# Shaping a minibinder for a STAS/SEC14 domain-containing protein

An exposed hydrophobic patch bordered by charged side chains and open backbone poses a chemical problem: a binder must cover the greasy surface without stranding polar groups that water would otherwise satisfy. Here a 71-residue minibinder meets such a site on a STAS/SEC14 domain-containing protein from Gammaproteobacteria. All structures and binding effects are computed estimates that await experimental confirmation.

Target sequence: MLELLPLPFAHVVGVRVSGKVNHTDIETILAEVERKLVSEEYLGVLIELEHFDGFTIRGLFKEFKFLSKYINRLTRTAIVGEPRWFNRGTELVKRVYPNIEIEHFIPLQKDEALLWVSERDAGTFG

Starting binder: HLTPRQRRIKRLMDVVWARTMRLHREKMRAAGLSEDESDDDDENDVLVTDSDEELIESMGLYRRLLKAFDQ

Backbone model:
Amino acid sequence: MLELLPLPFAHVVGVRVSGKVNHTDIETILAEVERKLVSEEYLGVLIELEHFDGFTIRGLFKEFKFLSKYINRLTRTAIVGEPRWFNRGTELVKRVYPNIEIEHFIPLQKDEALLWVSERDAGTFG
Amino acid sequence: HLTPRQRRIKRLMDVVWARTMRLHREKMRAAGLSEDESDDDDENDVLVTDSDEELIESMGLYRRLLKAFDQ
């Protein structure tokens, strides 16, 4: 299940994940990403991970198609949650998202995660 | 206008994309799921497991190629 989170930045998409992520959940985040990309060139994504059972096969495929379309307009992904959920989902995520700018934060660090994901100058140094 | 490097990477991406599509179709068929995006199929959808190793690795390879394409 996936719910949109209200966050104080127009260029950051926030979601809360609990349990299974299916293709309807991915459609929800895709619609929000597309809406914001009308007026933002690049987006950050903040994912609040309450607990994570994995992607369904339809959900993973929808996610795969989505990233192929927008991957170059997504700058940073912050994952906020308890470390035990990082390990459970991390192998799948890292294998599907190699070398993407993804950082993990514990719930106490949510404000730090929000600041990190919202930084626009991280991609301009170089 | 693609550079010669980008054209080479794009050809590899096309091959990996086709393989990923095939593996996905095979998983859907094995699970008895329709390739249609009907809402009824969400309740019968299956979790990705360790047995989906080849599909997961193919998706990861595609994304590494996509990153290299942009450099």

Each candidate is made from, and compared with, the working design, meaning the best one so far. Residues belong to the binder unless labelled as the target's.

## 1. L33E+V48W+M59W

In the loop, L33 grazes target I57 and R58, while V48 pairs its backbone with target F55 and touches target I57 and L60. M59, in helix 2, rests on target L60, F61 and F64. Does the binder become less sticky?

Result: Yes, much less sticky, by prediction. No reliable binding arrangement emerges. Two bulky tryptophans may crowd the interface, though no mutation is tested alone.

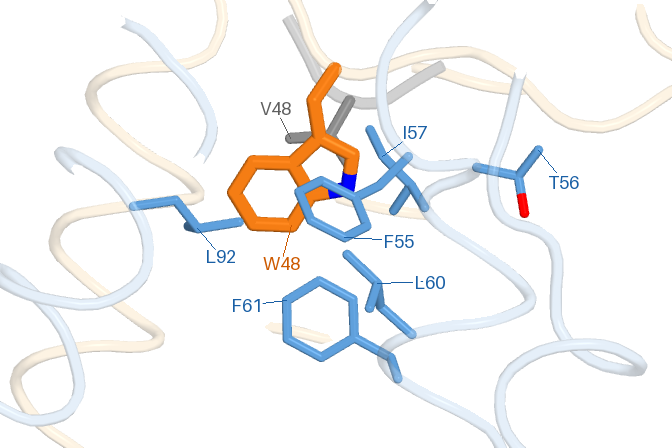
V48W is shown with the old side chain gray, the new one orange, and target residues, including F55, I57 and L60, blue. Only one of the repeated predictions is pictured each time, with dashes for its possible hydrogen bonds; the discussion ignores those that don't recur across predictions.

## 2. W17Y+Y62N+K67L

W17 in helix 1 and Y62 in helix 2 both lean on target F64, while K67 brushes target N99. Is complex formation favoured or disfavoured?

Result: Strongly disfavoured in the model, which cannot place the binder with confidence. Reduced aromatic cover for target F64 is a plausible cause.

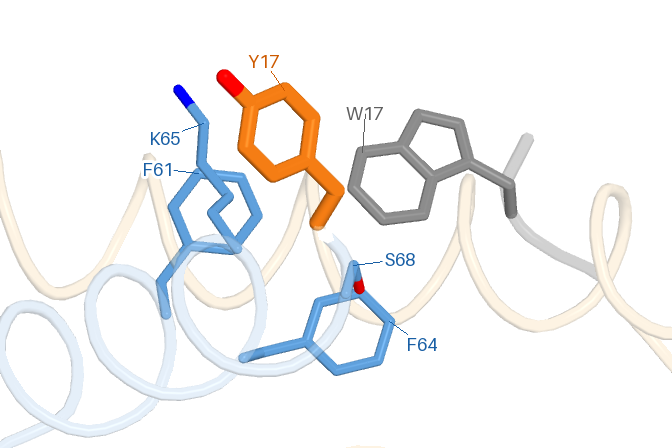
W17Y is overlaid on the earlier pose near target F61, F64 and K65.

## 3. H24M+E57Q+K67R

H24 in helix 1 touches target F61. In helix 2, E57 forms a salt bridge with target R95, and K67 hardly reaches target N99. How does this combination rate for binding?

Result: Highly beneficial, the prediction suggests, and it becomes the working design. M24 contacts target I57, L60, F61 and F64, R67 settles against target N99, and Q57 gives up the salt bridge. Flexible, nonpolar methionine probably suits the hydrophobic patch, but the credit cannot be divided.

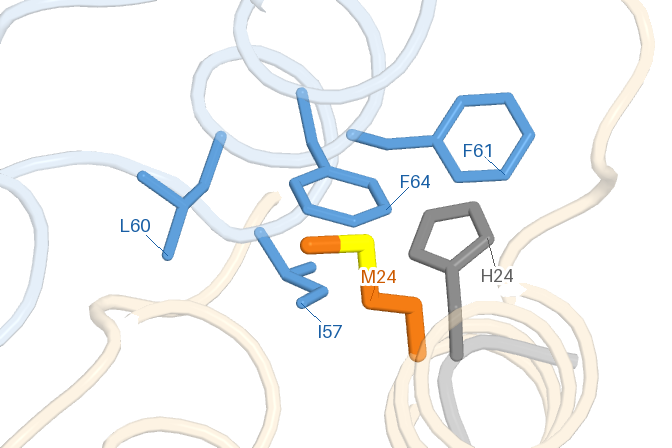
H24M is shown with target I57, L60, F61 and F64.

## 4. W17D+S34Y+D45N

W17 covers target F64 and K65. In the loop, the S34 backbone hydrogen-bonds to target R58, and D45 bonds to target T56 and the backbone of target I57 and R58. Is stickiness reduced?

Result: Yes, predicted stickiness falls sharply, with no dependable complex. Placing a charge beside target F64 and weakening the hydrogen bonds at position 45 could both contribute.

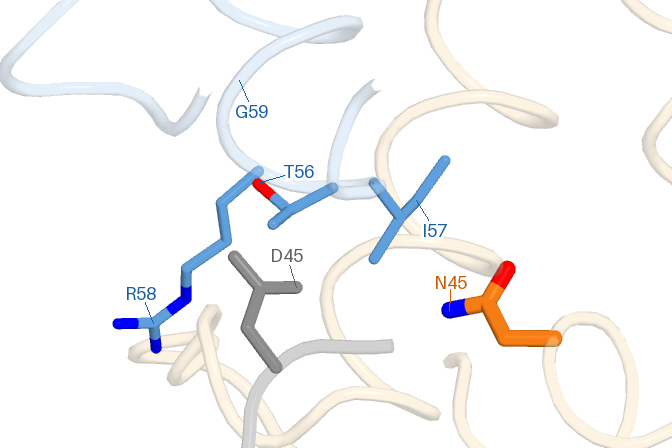
D45N is overlaid on the earlier pose beside target T56, I57 and R58.

## 5. L33H+D39T+L47M

All three lie in the loop. L33 skims target I57 and R58, D39 salt-bridges to target R58, and L47 lies against target K20, D53, G54 and T56. Do these mutations favour or disfavour the complex?

Result: They are predicted to disfavour it heavily. M47 keeps similar neighbours and H33 remains marginal, but T39 loses steady contact. That loss may matter, even though D40 picks up a salt bridge to target R58.

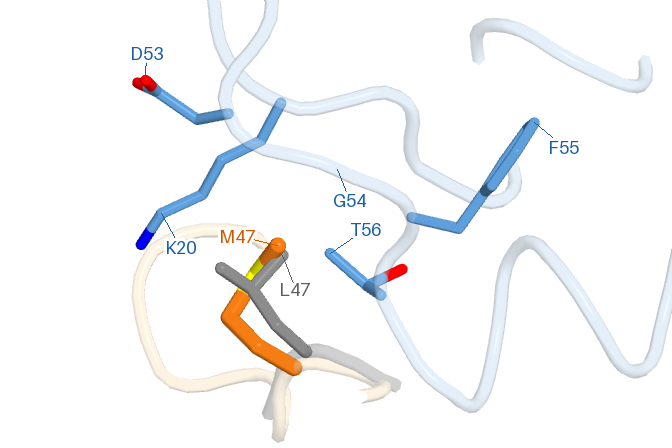
L47M is shown with target K20, G54, F55 and T56.

## 6. V48F+G60N+R67K

V48 sits against target I57 and L60. In helix 2, G60 barely meets target R95, V96 and P98, and R67 touches target N99. How do these changes rate?

Result: Harmful to computed binding. F48 adds target L92 and N60 bonds to the backbone of target R95, but K67 largely releases target N99, and M24 loses target I57. The new contacts may come at the expense of better ones.

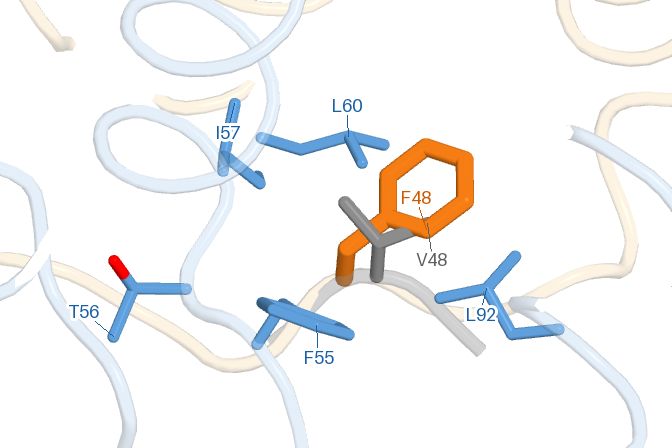
V48F is shown with target F55, I57, L60 and L92.

## 7. R63P

R63, in helix 2, salt-bridges to target E63, hydrogen-bonds with target S68, V96 and N99, and touches target I71 and Y97. Does proline make the binder less sticky?

Result: Yes, far less in the prediction, which finds no convincing placement. Proline lacks hydrogen-bond donors and probably distorts the helix too.

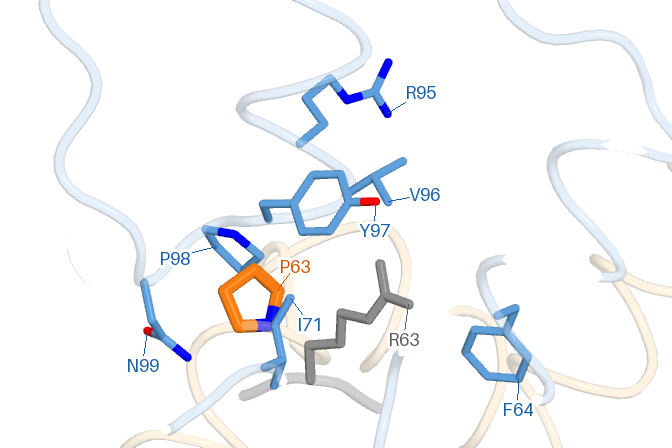
R63P is overlaid on the earlier pose near target I71, V96 and Y97.

## 8. V48L

V48 pairs with the backbone of target F55 and contacts target I57 and L60. Is complex formation favoured or disfavoured by leucine?

Result: Disfavoured, as modelled. L48 keeps the backbone pairing but trades target I57 for target L92. Together with the tryptophan and phenylalanine candidates, this suggests that small, beta-branched valine fits here better than larger residues.

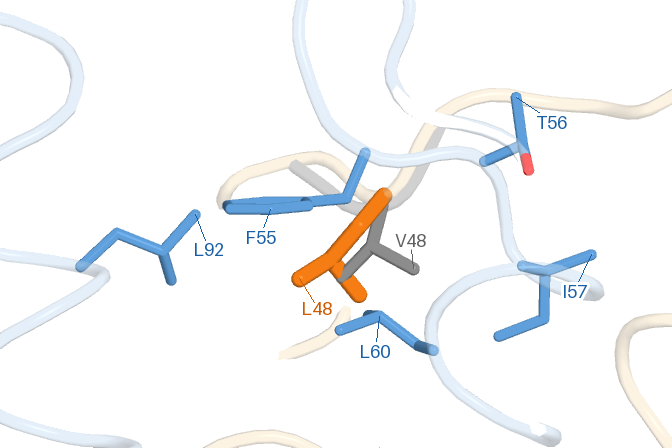
V48L is shown with target F55, I57, L60 and L92.

## 9. R67N

R67 lies against target N99, near the end of helix 2. How does asparagine rate as a replacement?

Result: Harmful to predicted binding. N67 hydrogen-bonds to target N72 instead, and several distant contacts disappear, including the salt bridge from E37 to target K62. Asparagine may be too short to reproduce arginine's packing.

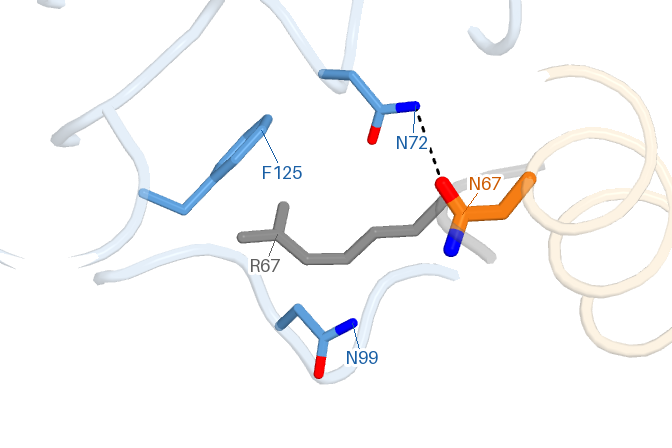
R67N is shown with target N72, N99 and F125.

## 10. E37D+D45T+L47T

Along the loop, E37 pairs with target K62, D45 bonds to target T56, I57 and R58, and L47 touches target K20, D53, G54 and T56. Does the binder lose stickiness?

Result: Yes, it is expected to be less sticky. D37 loses the salt bridge, T45 loses the hydrogen bonds, and T47 touches only target K20 and F55. These side chains probably lack the reach of the originals.

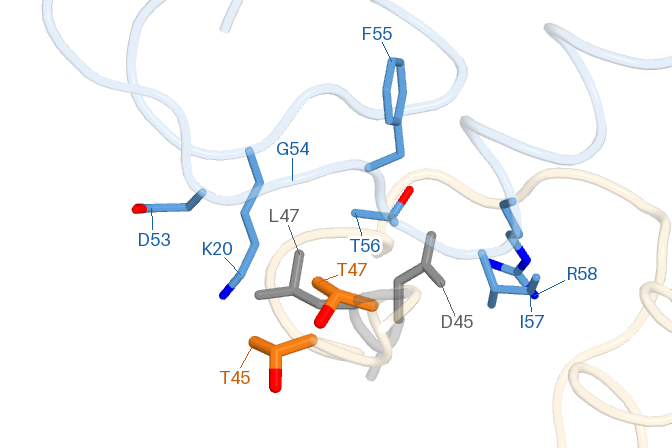
L47T and D45T are shown with target K20, F55, T56 and R58.

## 11. L33K+Y62E+R63K

L33 grazes target I57 and R58, Y62 rests on target F64, and R63 bonds with target E63, S68, V96 and N99. Is association favoured or disfavoured?

Result: Greatly disfavoured by prediction, with no trustworthy bound structure. Glutamate is probably a poor partner for target F64, and K33 may repel target R58, but the effects are not separable.

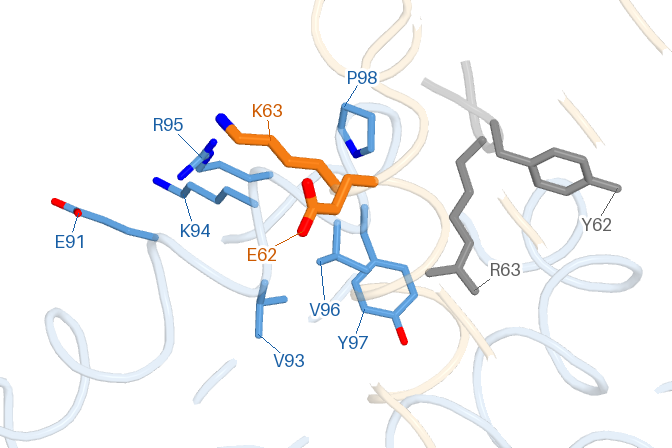
R63K and Y62E are overlaid on the earlier pose near target R95, V96 and Y97.

## 12. K27M+R63K+L66Q

K27 in helix 1 touches target I57. In helix 2, R63 and L66 both contact target I71, and R63 also bonds to target S68 and V96. How does this set rate?

Result: Very harmful in the model, leaving the binder's position unresolved. Lysine may be unable to span target S68 and V96, though it is never tested alone.

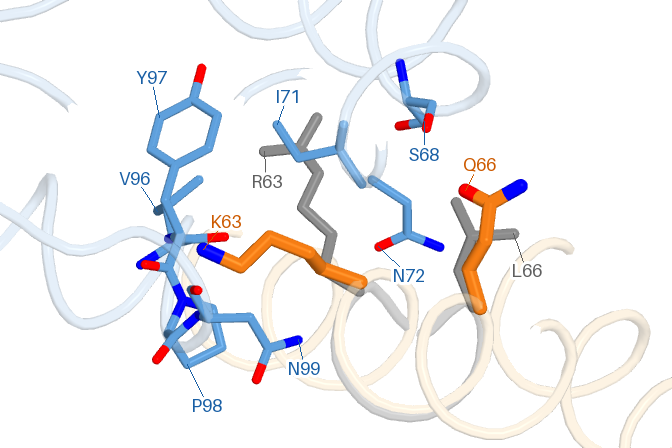
R63K and L66Q are overlaid on the earlier pose near target S68, I71 and V96.

## 13. G60F

G60, which has no side chain, only skirts target R95, V96 and P98. Does adding a ring make the binder less sticky?

Result: No, predicted stickiness is about equal, and the working design keeps glycine. F60 contacts target R95 and P98 while R64 loses target P98, so gain and loss may cancel.

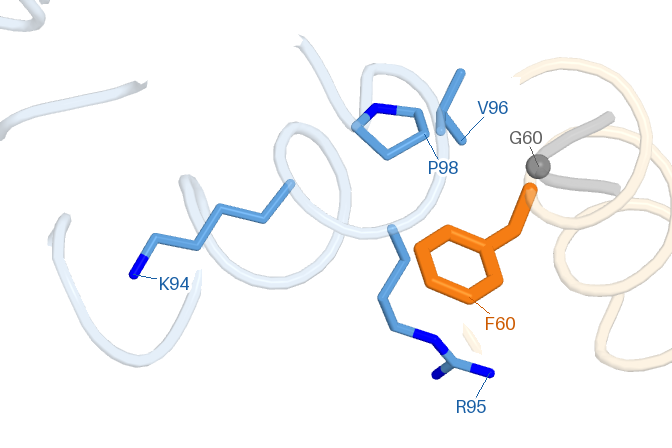
G60F is shown with target R95, V96 and P98.

## 14. M59R

M59 nestles among target L60, F64 and V96. Does arginine favour or disfavour complex formation?

Result: It strongly disfavours the modelled complex, and no credible arrangement is found. Burying a charge among nonpolar side chains is the likely cost.

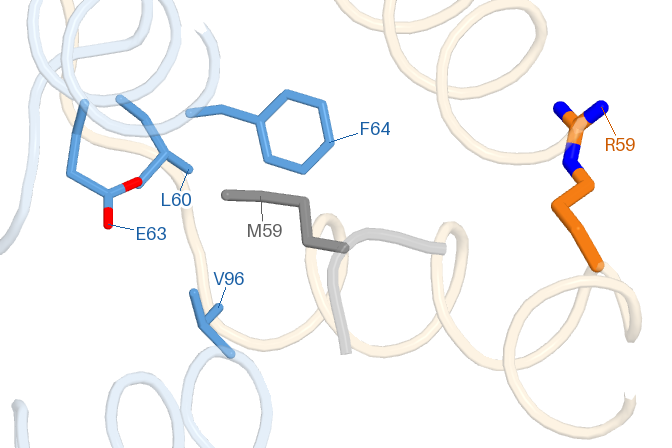
M59R is overlaid on the earlier pose near target L60, E63, F64 and V96.

## 15. L33Y+L47A+E53Y

L33 brushes target I57 and R58, L47 covers target K20, D53, G54 and T56, and E53 in helix 2 salt-bridges to target R95. How do these mutations rate?

Result: Very harmful to predicted binding, with no well-defined complex. Alanine offers little packing surface and tyrosine cannot keep the salt bridge, so either could contribute.

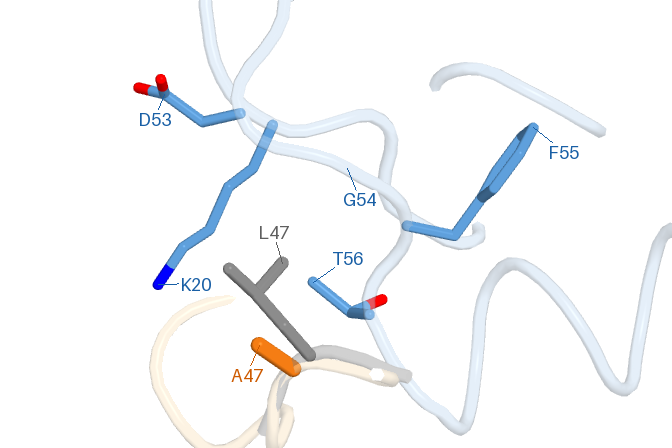
L47A is shown with target K20, D53, G54 and T56.

## 16. L33M+Y62I+R67Y

L33 lightly meets target I57 and R58, Y62 contacts target F64, and R67 contacts target N99. Is this candidate less sticky?

Result: Yes, much less, as computed. Yet I62 and Y67 keep the same partners, and M33 packs more fully against its own. E37 loses its salt bridge to target K62, but the contacts do not clearly explain so large a drop.

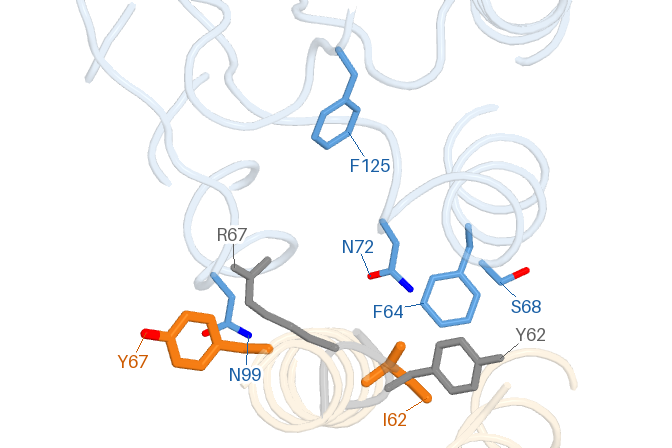
R67Y and Y62I are shown with target F64, S68, N72 and N99.

## 17. R63H

R63 salt-bridges to target E63, hydrogen-bonds with target S68, V96 and N99, and lies against target I71 and Y97. Is complex formation favoured or disfavoured by histidine?

Result: Favoured, by prediction, and this becomes the working design. H63 loses the salt bridge but keeps hydrogen bonds to target S68 and the backbone of target V96, while nestling against target F64 and Y97. A compact, hydrogen-bonding ring apparently suits these aromatic surroundings better than a long, charged chain.

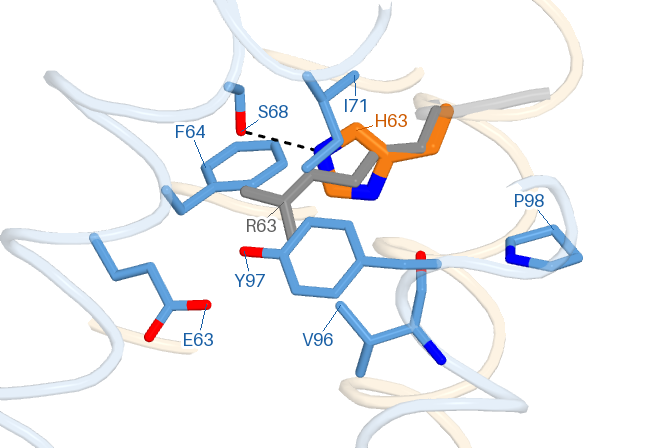
R63H is shown with target F64, S68, V96 and Y97.

## The final design and what the target wants

The best design overall is candidate 17, which carries H24M+E57Q+R63H+K67R and is predicted to bind far better than the starting binder.

Final sequence: HLTPRQRRIKRLMDVVWARTMRLMREKMRAAGLSEDESDDDDENDVLVTDSDEELIQSMGLYHRLLRAFDQ

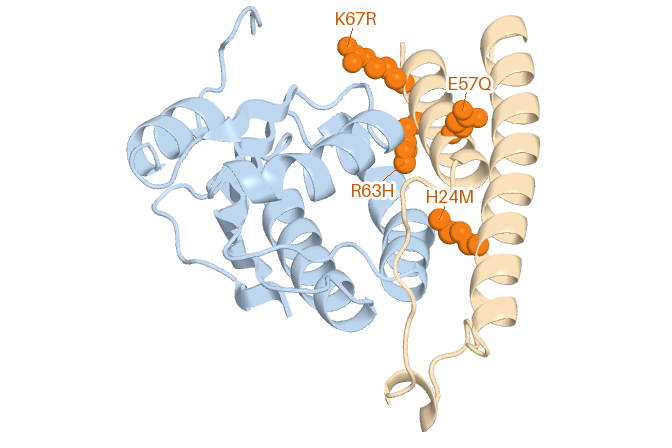
The final complex shows the target in pale blue and the binder in pale orange, with mutated side chains as orange spheres.

The predictions favour nonpolar cover for target I57, L60, F61 and F64, supplied by methionines at binder positions 24 and 59 and flanked by aromatic W17 and Y62. In the loop, they favour compact V48 where the backbones pair, leucine at 47, and acidic D45 and E37 facing target T56 and K62, respectively. Helix 2 fares best with histidine at 63 and arginine at 67, while position 60 accepts a ring without benefit. Single mutations support the preferences at 48, 59, 63 and 67; the rest are inferred from combinations.

The predictions argue against charge at 59, extra bulk at 48, proline at 63 and trimming the loop's contacting side chains. A new contact seems worthwhile only when it outweighs what it displaces.